Client: My nanobody covers a largely helical patch, plus a neighboring loop, on a Bacillota pyrimidine dimer DNA glycosylase.

The target sequence is MRLWHQDIIELLPRQQLLGQHRECCALRGNGWGRKHETVDYVFRYSPYRLFAYHQLVMEEMMERGYRVSKEWLIAEYRGMKCPRYDTLNPVDLETPIYPEHNQDYLQECLWNLKAKGIDLPINKIK

The starting binder is QVQLVESGGGLVQPGGSLRLSCVDSRSILEDKDNNWYRQAPGKERELVAALEIDGDTKYADSVKGRFTISRDNAKNTVYLQMRDLKPEDTAVYYCNLIDVITMKPLPWGQGTQVTVSS

What holds them together?

Consultant: Every structure and binding outcome here is computed, not measured. Numbering runs sequentially along each chain, without an antibody scheme. Binder D31 forms a salt bridge with target R14, D33 and E52 with target R22, and D56 with target K116. Binder I53 and V100 rest on target L18, I101 on target Y66, and M103 on target R22 and C25.

Client: Each round mutates the template, the best binder so far. Could D54E with G55D, in CDR2, boost predicted binding?

Consultant: Yes, it likely does, and this becomes the template. D54 only grazes the target, whereas the longer E54 lies against target Q16 and G19. D55 brushes target Q15, which gains a backbone hydrogen bond with binder I53. Extra reach may help, though neither mutation is isolated.

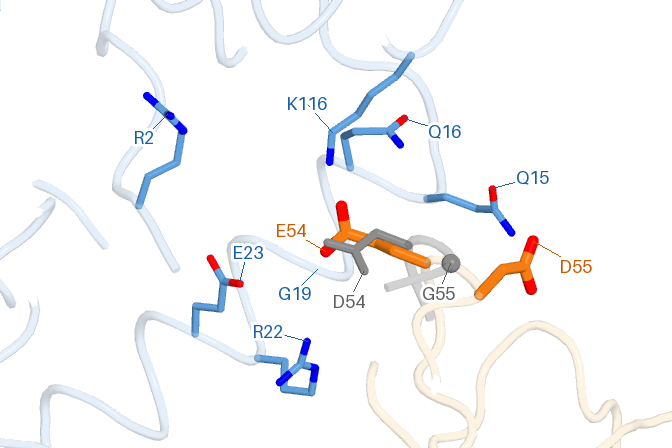
D54E and G55D near target Q15, Q16 and G19, with old side chains gray, new ones orange and target residues blue. These views use one predicted model apiece and draw its polar contacts as dashes; the text counts only contacts that most of the models share.

Client: Does D33S in CDR1, with E52G in CDR2, reduce predicted binding?

Consultant: Yes, sharply, and no reliable pose emerges. Both acids pair with target R22 in the template, and neither serine nor glycine can supply that charge.

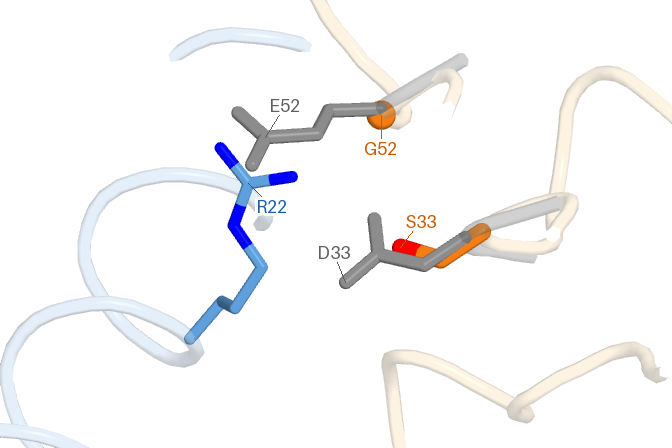
D33S and E52G beside target R22.

Client: Does I53L, with I101L in CDR3, improve predicted binding, or is it a liability?

Consultant: It's a large predicted liability, leaving the pose uncertain. Both isoleucines sit against target L18, and I101 also meets target Y66. Leucine is equally hydrophobic but branches differently, so shape may matter at one or both sites.

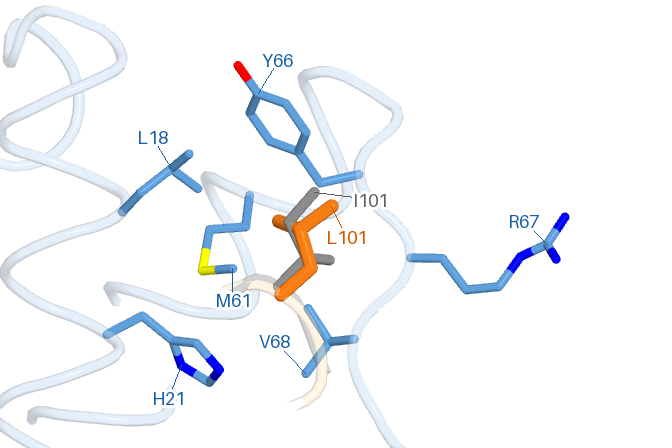
I101L among target L18, H21 and Y66.

Client: Could D33N with K104W strengthen the modelled binding?

Consultant: No, it likely weakens it greatly, and the model finds no convincing placement. Asparagine keeps aspartate's shape without the charge that attracts target R22. Tryptophan adds bulk in CDR3, where lysine only skims target S69. Either could be responsible.

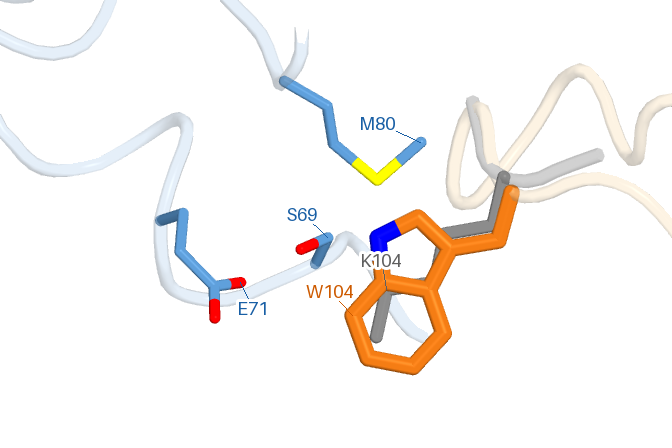
K104W near target S69, E71 and M80.

Client: Does D33Q with I53Y lower predicted binding?

Consultant: Yes, severely, without a trustworthy pose. Glutamine cannot form the salt bridge to target R22, and tyrosine may be too large for isoleucine's place on target L18.

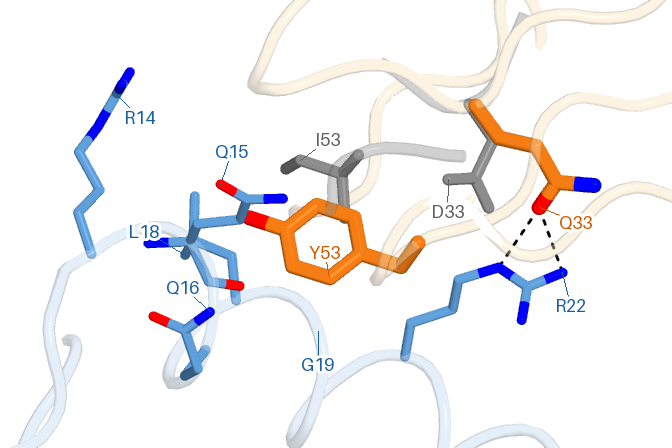
D33Q and I53Y near target Q15, L18 and R22.

Client: Is D33K with E54D a predicted improvement or a liability?

Consultant: A major predicted liability, with the placement unresolved. Lysine puts a positive charge where aspartate pairs with target R22, plausibly causing repulsion. E54D also shortens the side chain lying on target Q16 and G19.

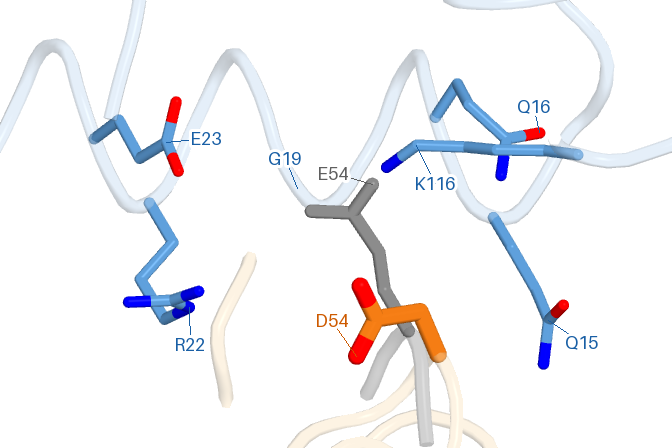
E54D, overlaid on the template's pose, near target Q16, G19 and R22.

Client: Could D31Q with D33A, both in CDR1, raise predicted affinity?

Consultant: No, it likely falls steeply. Q31 rests on target R14 and L18, and A33 on target R22, but both salt bridges disappear. Binder I101 also loses its hold on target L18. Packing apparently cannot make up for these losses.

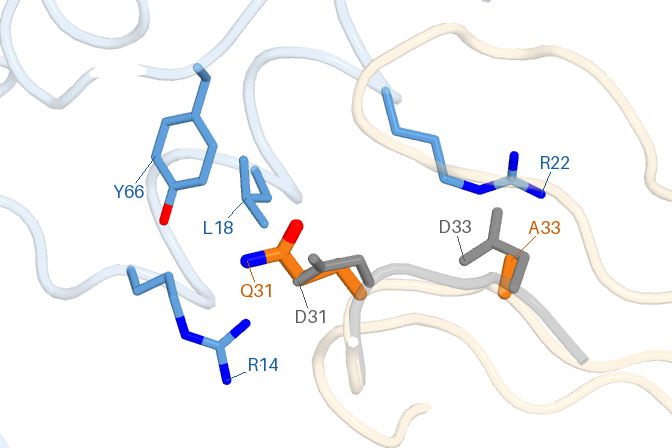
D31Q and D33A near target R14, L18 and R22.

Client: Does I53M with D55R reduce predicted binding?

Consultant: Yes, it does. Methionine still meets target L18 and lies against Q15, but the backbone hydrogen bond to Q15 goes. R55 approaches target K116, where like charges may repel, and binder E54 slips off target G19.

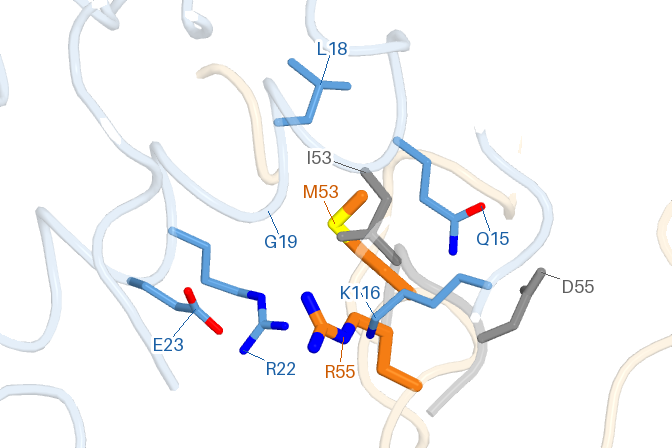
I53M and D55R near target Q15, L18 and K116.

Client: Does E54T, with T102A in CDR3, help or hurt in the model?

Consultant: Neither; predicted binding is about level, so the template stays. Threonine gives up glutamate's packing on target Q16 and G19, while binder D55 gains a hydrogen bond to target Q15, perhaps compensating. Either residue at 102 only grazes the target loop around S69.

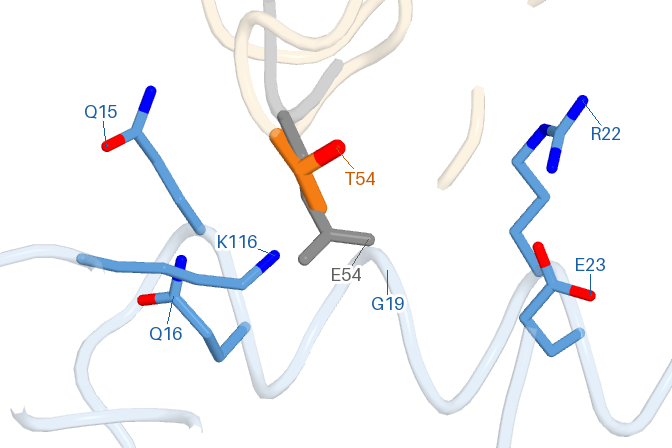
E54T near target Q15, Q16 and G19.

Client: Could E52D with T102S boost predicted binding?

Consultant: No, it likely stays about level, and the template stands. The shorter acid keeps both packing and salt bridge with target R22, and S102 remains peripheral. Hydrogen bonds appear from binder E30 to target R14 and binder D55 to target Q15, without evident benefit.

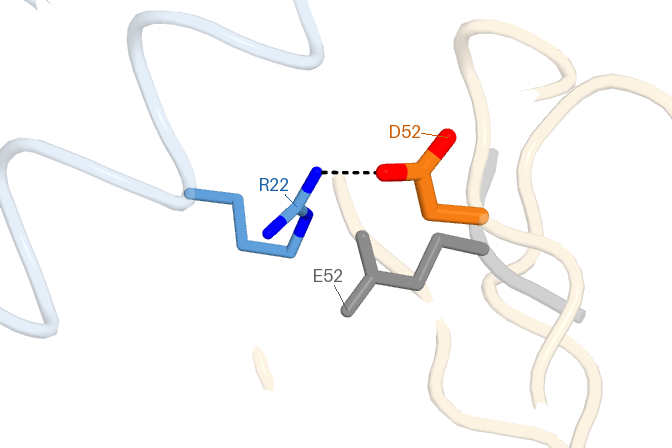
E52D beside target R22.

Client: Does E54Q with K104S weaken predicted binding?

Consultant: Yes, it weakens it. Glutamine preserves the packing on target Q16 and G19, but serine loses the light touch on target S69. Binder I53 loses its hydrogen bond to target Q15, and binder K58 nears the likewise positive target R22. These indirect shifts may explain the drop.

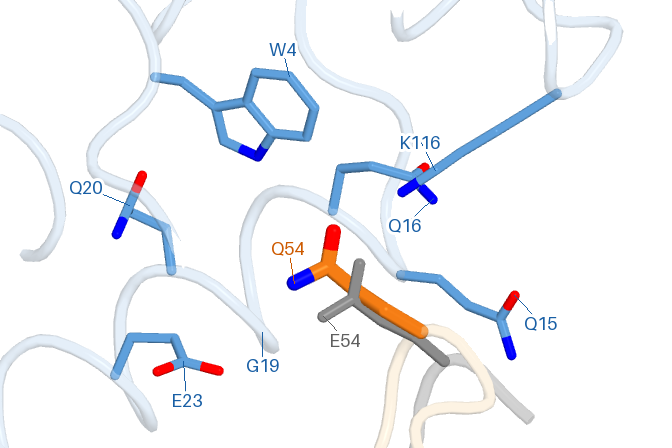
E54Q near target Q15, Q16 and G19.

Client: Does K32A with N34Q, in CDR1, improve predicted binding, or is it a liability?

Consultant: It improves predicted binding and becomes the template. Neither position steadily touches the target, before or after. Binder E30 and D55 gain hydrogen bonds to target R14 and Q15, but those also appear in the neutral E52D and T102S round, so contacts don't explain the gain.

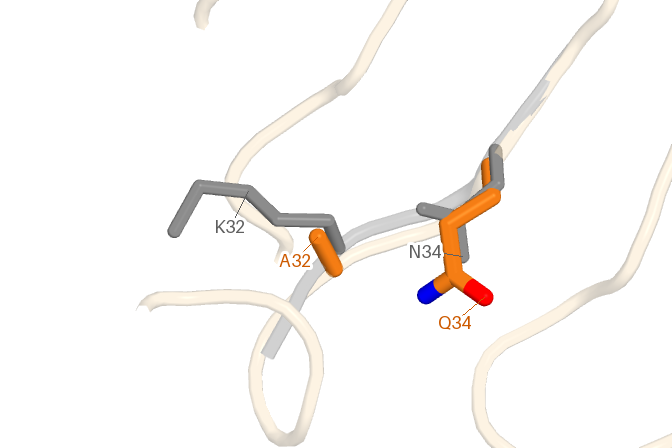
K32A and N34Q, with no target residue close enough to draw.

Client: Could E52N, with V100R in CDR3, increase predicted affinity?

Consultant: No, it likely drops heavily, and no dependable pose remains. Asparagine removes a charge partner of target R22. Arginine replaces a small hydrophobic side chain nestled against target L18 and R22, where bulk and positive charge plausibly fit poorly.

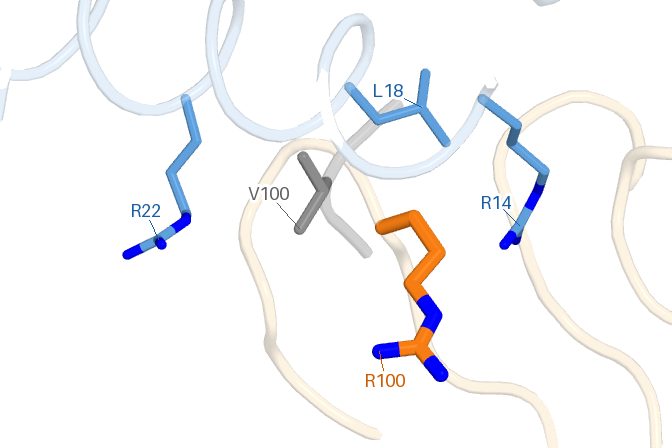
V100R near target R14, L18 and R22.

Client: Does E52K with D55E reduce predicted binding?

Consultant: Yes, greatly. K52 loses the salt bridge and hardly reaches target R22. E55 trades the hydrogen bond with target Q15 for a salt bridge to R22, but sits near the acidic target E23. Binder I53 shifts its backbone bond from Q15 to R22, suggesting an unfavorable rearrangement of CDR2.

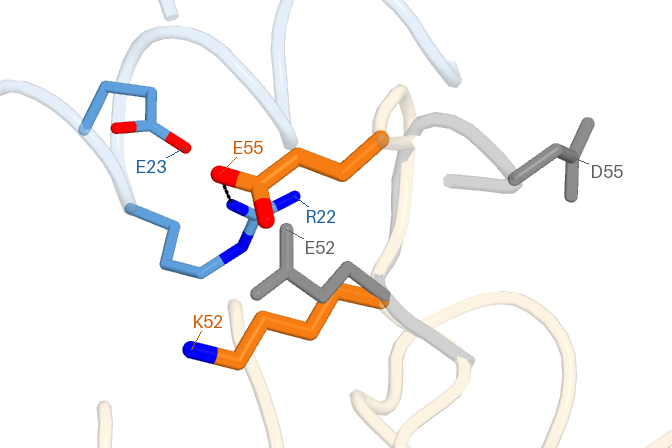
E52K and D55E near target R22 and E23, with the template overlaid on the new pose.

Client: Is D31N with E52L a predicted improvement or a liability?

Consultant: A predicted improvement, and it is carried forward. N31 swaps the salt bridge with target R14 for a hydrogen bond. L52 drops its salt bridge but still packs against target R22, as binder D33 now does too, while binder E54 leaves target Q16. Leucine may suit the hydrocarbon stem of arginine while other acids satisfy its charge, though the credit cannot be divided between the mutations.

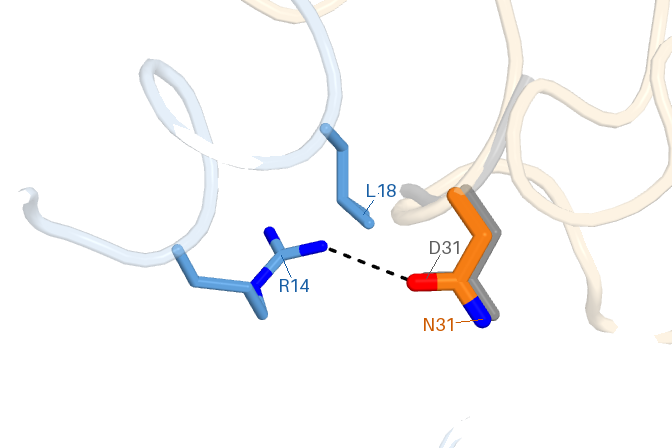
D31N near target R14 and L18.

Client: Which design is best overall?

Consultant: That one, carrying D31N, K32A, N34Q, E52L, D54E and G55D. It has a confidently modelled interface and is predicted to bind far better than the start.

Its sequence is QVQLVESGGGLVQPGGSLRLSCVDSRSILENADQNWYRQAPGKERELVAALLIEDDTKYADSVKGRFTISRDNAKNTVYLQMRDLKPEDTAVYYCNLIDVITMKPLPWGQGTQVTVSS

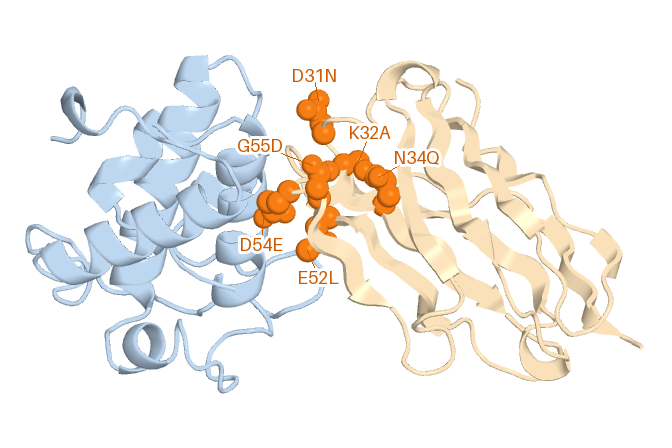
The final complex, with the target pale blue, the binder pale orange and side chains that differ from the start as orange spheres.

Client: What does this target want from a binder?

Consultant: The predictions favor surrounding target R22 with acids and packing partners: binder D33 and E54 form salt bridges, while L52 and M103 lie against it. Every round replacing D33 fares far worse, though always alongside another mutation. Position 52 can do without charge, accepting leucine as well as either acid.

They also favor hydrophobic I53, V100 and I101 over target L18, with I101 reaching target Y66 and the backbones of I53 and I101 bonding to target Q15 and H21. Polar N31 and D55 supply hydrogen bonds to target R14 and Q15, while position 102 tolerates small residues.

With the caution that all mutations come in pairs, the predictions argue against reshaping those isoleucines, putting glycine or asparagine at 52, or adding positive charge at 33, 52, 55 or 100, near the target's own basic side chains.